# Mutating a minibinder against a Longimicrobium DUF4136 protein

The target is a DUF4136 domain-containing protein from Longimicrobium.

Target sequence: MRYLTFAALACLSGCTAMRSTVSVPPDEIRSVVRLHTARGVRDLELTRNTFDRPRFVRMGSDAGLAALPGIYEQLGIPSAQVLNADEQLFGRRYMRARHELGGVRLSRYLNCGSTFVGGPDNYEIVLTVMTVMKPTGGGTAVRTWVDATGRDGAGSGTQPIQCSSTGLLEREIVHRLGGSGTGLASTASRD

Starting binder: NEDIDDYIAASKELRDAKENGDTEKLPDLYRATFILEAKVDPDELDEYLEENGAESVAEILAQQ

The two are predicted to dock like this:
């Protein structure tokens, strides 16, 4: 009887632990940017993951760029703007956030590692979110980058910690692009 | 200051890639530049810019 309350019944056998304690290898690909500084060559590692692969949406790139300000605002990222028109790059840089973004806990969007006491929900996050809309056969290839650093809000001189995206924010942007084009009845005539 | 040096170096690489039309490098260079800018203490950057007679990193790069 008491054993029934310990989640021994969790889904098929493989799901019992909620997987919360297992460090799954991230779906991340590291890339390196070579910096030529006055002190010599320095390599900066960037974390990539499968979430930043191009995703196709059936809308024109101009229509997508016009929709992004409203989508970013819905997600709690105001004052985003076109950062480079020739690259069709839109985004917000250096947004300070604490606890949540648009009503969603930051820990849903970001992974700051186990050494970051309290996780991203308890620290000040400096967030940059960018979206590129590249025209491609019959629609647009959409890529979103989410870069974040965590800082101790007390300002005690702790070094910033690089956070990685969980992929949720990127997926939400793509989903809302599809939804803004799909207000179902309103987009049926684009064909 | 190493953070400022890195940020300036990344900004230069980004400018050069734009000027050369090297569009394959741009996404990573934008990310690198923004990550490095976020590490820089704004007051220390302001001091650095003032010491070099500039109002922005773009002016620093133009002096080179």
């Amino acid at each position: 009887m008491r054993y029934l309350t310990f989640a021994a019944l969790a889904c098929l056998s493989g799901c019992t632990a909620m997987r919360s304690t297992v460090s799954v290898p991230p779906d991340e690909i590291r890339s390196v940017v070579r910096l030529h500084t006055a002190r010599g060559v320095r390599d900066l590692e960037l974390t990539r993951n499968t979430f930043d692969r191009p995703r196709f949406v059936r809308m024109g790139s101009d229509a997508g760029l016009a929709a992004l300000p409203g989508i970013y605002e819905q997600l709690g990222i105001p004052s985003a703007q076109v950062l480079n028109a020739d690259e069709q790059l839109f985004g917000r840089r250096y947004m300070r956030a604490r606890h949540e973004l648009g009503g969603v806990r930051l820990s849903r969007y970001l992974n700051c590692g186990s050494t970051f006491v309290g996780g991203p929900d308890n620290y000040e996050i400096v967030l940059t979110v960018m979206t590129v809309m590249k025209p491609t056969g019959g629609g647009t290839a959409v890529r979103t980058w989410v870069d974040a650093t965590g800082r101790d809000g007390a300002g005690s001189g702790t070094q910033p910690i690089q956070c990685s995206s969980t992929g949720l924010l990127e997926r939400e942007i793509v989903h809302r692009l599809g939804g803004s084009g799909t207000g179902l009845a309103s987009t049926a005539s684009r064909d | 200051n190493e953070d400022i040096d890195d940020y300036i170096a990344a900004s230069k690489e980004l400018r050069d890639a734009k000027e050369n039309g090297d569009t394959e490098k741009l996404p990573d260079l934008y990310r690198a530049t923004f990550i490095l800018e976020a590490k820089v203490d704004p007051d220390e950057l302001d001091e650095y810019l003032e010491e070099n007679g500039a109002e922005s990193v773009a002016e620093i790069l133009a002096q080179q």

All structures and outcomes here are computational predictions, and none has been checked by experiment.

## E37D

E37D gives a poorer predicted binder than the starting design. It shortens an acidic side chain in the binder's second helix while keeping the charge. Neither version has a reliable placement on the target, so contacts cannot explain the drop.

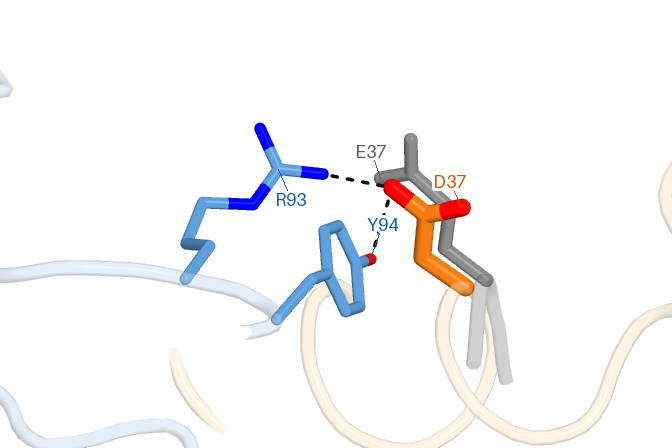
E37D near target Arg93 and Tyr94, with the old side chain in gray, the new one in orange and target residues in blue. In every panel, a dashed line is a polar contact in that particular model; only those that persist from model to model count as bonds in the text.

## D6W + A32W

This mutant is also a poorer predicted binder than the start. Bulky tryptophans replace Asp6 in the first helix and Ala32 in the second. The binder still finds no convincing position, and neither mutation can be blamed individually.

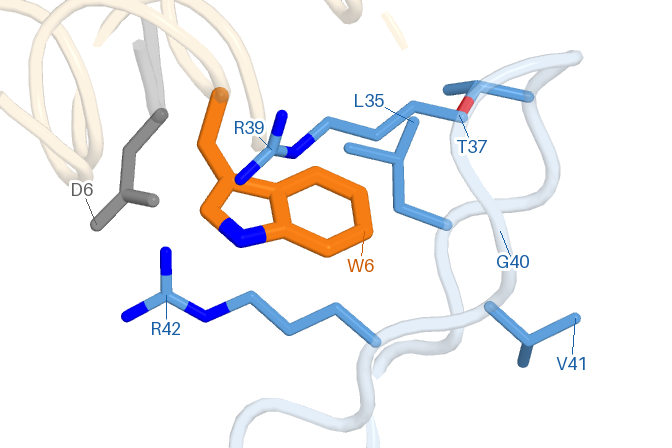
D6W with target Leu35, Thr37, Arg39 and Arg42.

## R31L

Predicted binding weakens with R31L. The second helix trades a charged hydrogen-bond donor for a hydrophobic side chain, but with docking uncertain before and after, no particular lost contact can be named.

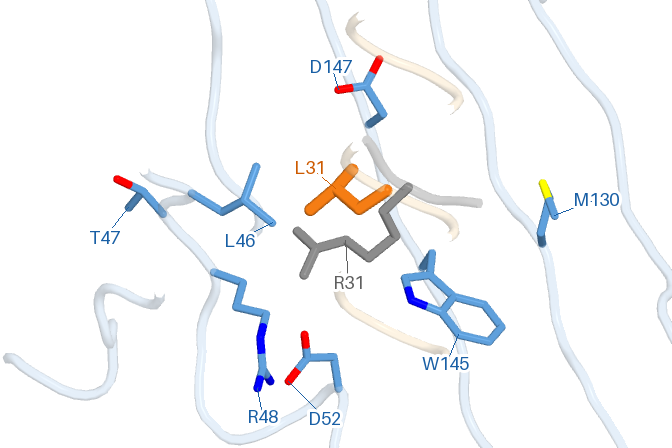
R31L with target Leu46, Arg48, Trp145 and Asp147.

## A9K

A9K makes a poorer predicted binder. A long, positive side chain replaces a methyl group in the first helix. The binding mode remains unresolved, and the cause with it.

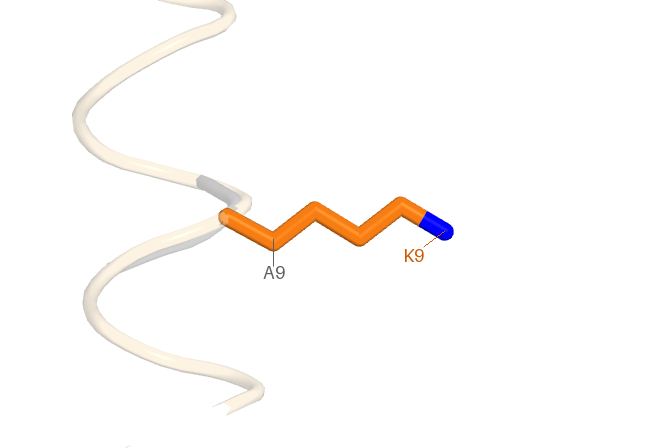
A9K, with the old binder overlaid on the new pose and no target residue close enough to draw.

## E37R

E37R leaves predicted binding about the same. Reversing this charge in the second helix produces no dependable interface, so the starting design remains the running best.

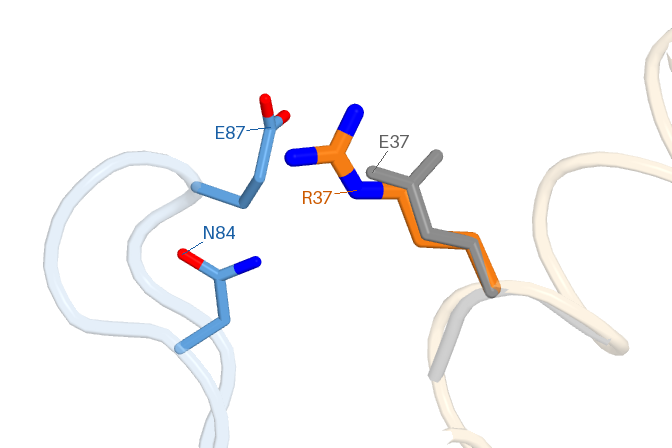
E37R near target Asn84 and Glu87, with the old binder overlaid on the new pose.

## P27A + E37D

Together, these second-helix mutations yield a poorer predicted binder. Alanine generally suits a helix better than proline, yet the complex stays poorly defined. E37D was unfavorable alone, so the loss need not come from P27A.

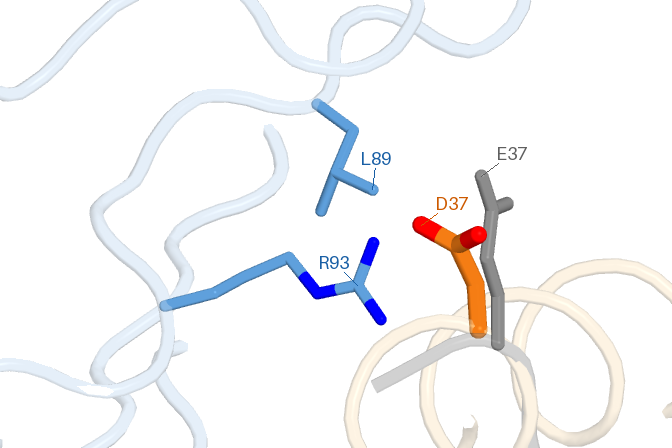
E37D in the double mutant, near target Leu89 and Arg93, with the old binder overlaid on the new pose.

## K18E

K18E is a better predicted binder and becomes the running best. With lysine at this first-helix position, the binder had no trustworthy placement. Now it has one, in which Glu18 forms a salt bridge with Arg93 in a target loop and hydrogen-bonds through its own backbone to target Asn84. The charge reversal plausibly turns repulsion from Arg93 into attraction.

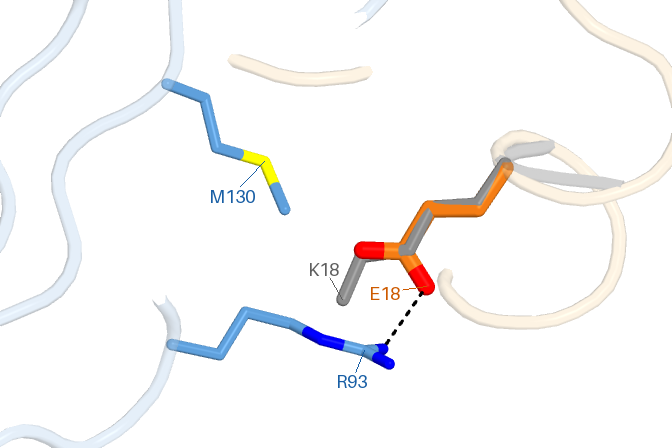
K18E with target Arg93 and Met130, the old binder overlaid on the new pose.

## E13K + Y30F

Against the K18E design, this pair gives a poorer predicted binder. In the first helix, Glu13 only grazed target Arg34 and His36, and Lys13 keeps no lasting contact. In the second, Phe30 retains the tyrosine's packing against target Thr128 and Met130 and adds Asp147.

The binder also shifts. It gains packing against target Leu89 and Met130, but its Asp5 and Asp6 lose their salt bridges to target Arg39 and Arg42. Those losses may outweigh the gains, although either mutation could cause the movement.

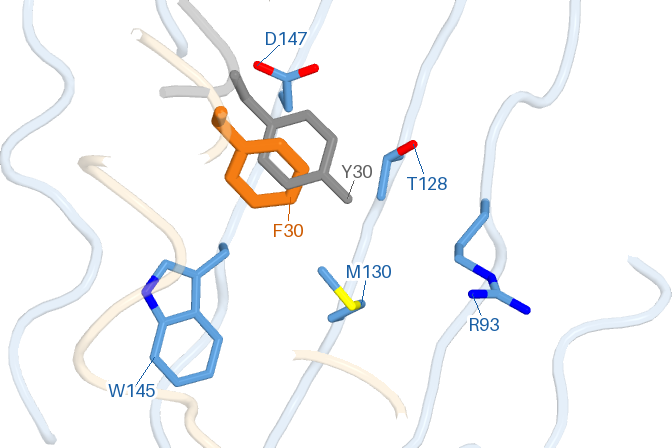
Y30F with target Arg93, Thr128, Met130, Trp145 and Asp147.

## R31Q + A38W

This mutant is a much poorer predicted binder and no longer docks reliably. In the running best, Arg31 lies against target Leu46, Arg48 and Gln162, with hydrogen bonds to Gln162 and the backbone of Thr47. Ala38, further along the same helix, just brushes target Gln159 and Pro160. Glutamine may lack arginine's reach, or tryptophan may be too large for its site.

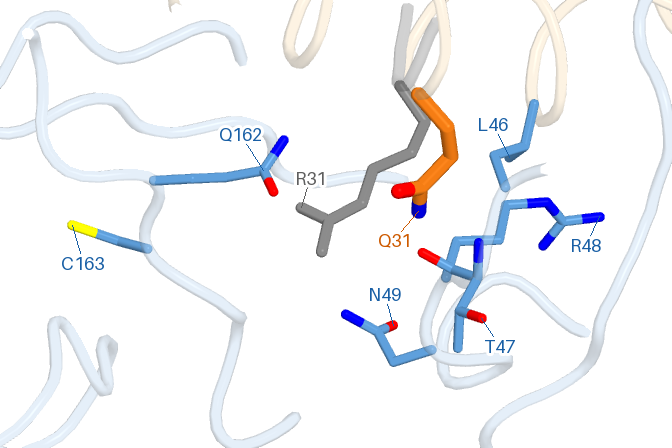
R31Q with target Leu46, Thr47, Arg48 and Gln162, the mutant overlaid on the earlier pose.

## E19I + P27R

Predicted binding falls sharply with E19I + P27R. The binder's Glu19 had only glancing contact with target Asn84, whereas its Pro27 rested against target Arg48 and Trp145. The mutant has no well-defined pose. Placing a long, positive side chain beside Arg48 is a plausible cause, but E19I may contribute.

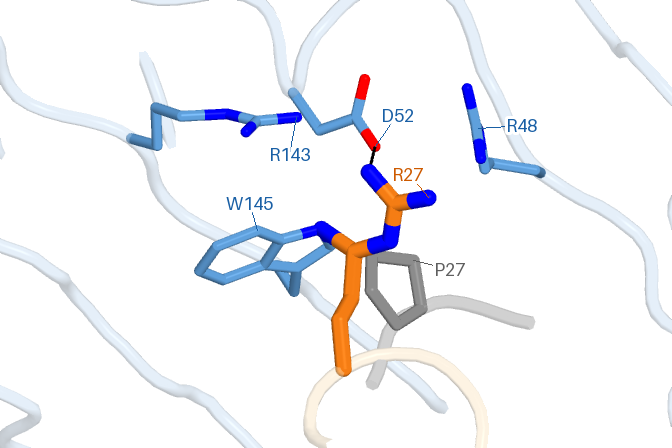
P27R with target Arg48, Asp52, Arg143 and Trp145.

## E18R + L26D

The result is a far poorer predicted binder, again without a credible docking position. Arg18 cannot replace the glutamate's salt bridge to target Arg93 and would be expected to repel it, as the original lysine may have. Asp26 puts a charge where leucine made hydrophobic contact with target Leu89. Either change could disrupt the interface.

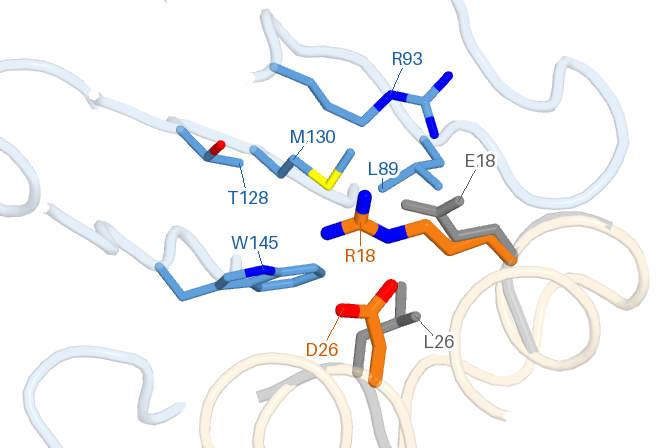
E18R + L26D with target Leu89, Arg93, Met130 and Trp145, the mutant overlaid on the earlier pose.

## D6L + I60Y

D6L + I60Y produces a much better predicted binder, and both mutations join K18E in the running best. Asp6 lay against target Leu35 and Arg42, forming a salt bridge with the latter. Leu6 keeps the packing, while the binder's Glu2 takes over the salt bridge and its Ala10 comes against Leu35.

Leucine probably suits Leu35 and the hydrocarbon stretch of Arg42 better than aspartate does. Position 60, in the fourth helix, makes no persistent target contact before or after, but an indirect benefit from tyrosine cannot be excluded.

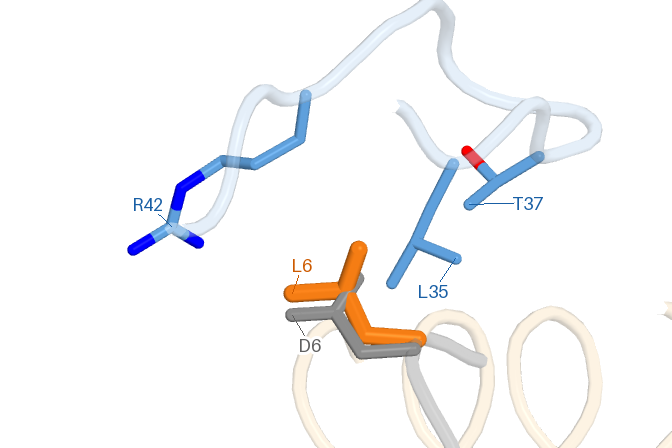
D6L with target Leu35, Thr37 and Arg42.

## E13L + F34M

With E13L + F34M the design is a better predicted binder again, and both mutations are carried forward. Glu13 skimmed target Arg34, Leu35 and His36, and Leu13 touches Val33, Arg34 and Leu35 just as lightly. Position 34 changes partners: phenylalanine sat against target Thr149 and Pro160 through Gln162, while methionine meets Tyr94 and Val126.

Elsewhere, binder Ala9 replaces Ala10 against target Leu35, and binder Asp5 and Leu29 gain contacts with Thr37 and Val33, respectively. Flexible methionine may let the helices settle differently, though its effect is not separated from that of Leu13.

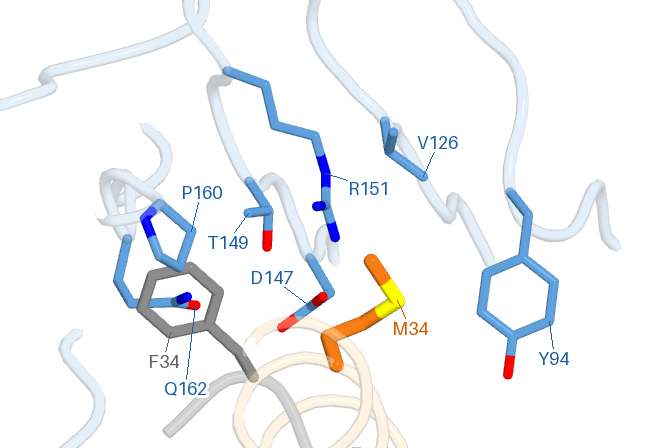
F34M with target Tyr94, Val126, Thr149, Pro160 and Gln162.

## L13V + L36F

This pair makes a far poorer predicted binder than the new running best, and its placement becomes uncertain. Leu13 had only marginal contact with the target strand from Val33 to Leu35, and Leu36 nestled against target Leu44. Hydrophobicity is conserved, so shape may be responsible: valine is less favorable in a helix, and phenylalanine may crowd Leu44.

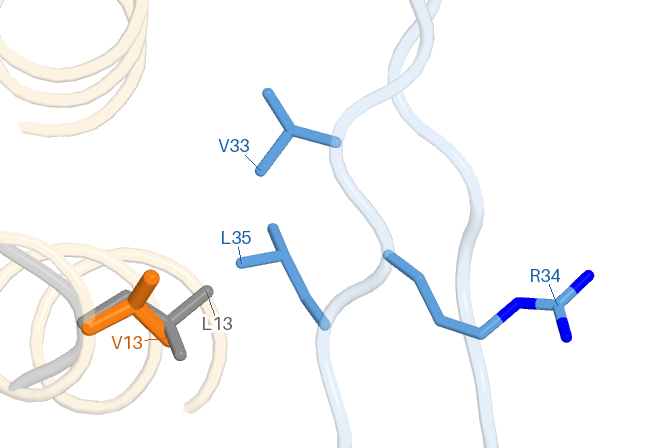
L13V with target Val33, Arg34 and Leu35, the mutant overlaid on the earlier pose.

## E18Q + L26F

E18Q + L26F is a much poorer predicted binder. Neutral Gln18 loses the salt bridge to target Arg93 and the hydrogen bond to Asn84, merely brushing Asn84 and Glu87. Phe26 gives up leucine's packing against target Leu89 and Trp145 for a faint contact with Glu87.

Other contacts rearrange. Binder Glu37 now pairs with Arg93, Tyr30 moves from target Thr128 to Leu89, and Arg31 loses its hydrogen bond to the backbone of target Cys163. Lost charge, added bulk or both may be at fault.

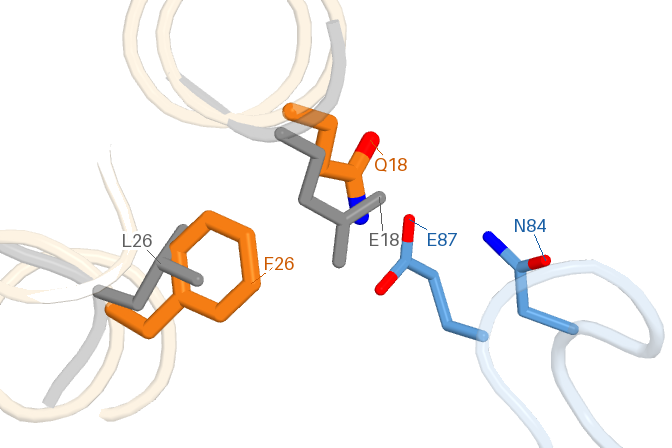
E18Q + L26F with target Asn84 and Glu87, the old binder overlaid on the new pose.

## The best design and what the target prefers

The best design carries D6L + E13L + K18E + F34M + I60Y. It is a far better predicted binder than the start, with a confidently modelled interface.

Final binder: NEDIDLYIAASKLLRDAEENGDTEKLPDLYRATMILEAKVDPDELDEYLEENGAESVAEYLAQQ

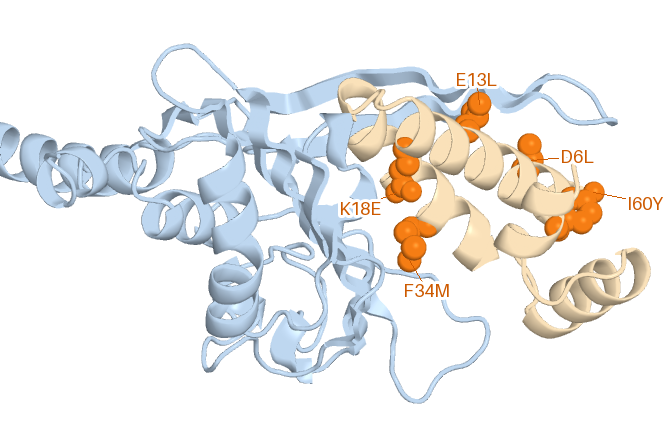
The final complex, with the target in pale blue, the binder in pale orange and side chains that differ from the start as orange spheres.

The predictions favor an acidic residue at binder position 18, facing target Arg93. This is the only gain traced to a single mutation. Other target arginines also have acidic partners in the model: binder Glu2 pairs with Arg42, Glu24 with Arg143, Asp28 with Arg48 and Glu37 with Arg151. Binder Arg31 supplies the opposite charge for target Asp147 and reaches the backbone of Cys163.

Among these charges, the predictions favor mostly nonaromatic hydrophobic side chains. Binder Leu6 and Ala9 cover target Leu35, Leu26 meets Leu89 and Trp145, Pro27 meets Arg48 and Trp145, Met34 meets Tyr94 and Val126, and Leu36 meets Leu44. The ring of binder Tyr30 lies among target Tyr94, Thr128, Met130 and Trp145.

Judging largely from paired mutations, the changes to avoid are losing the negative charge at binder position 18, adding charge at 26 or 27, shortening Arg31, and placing bulky aromatics at 26, 36 or 38.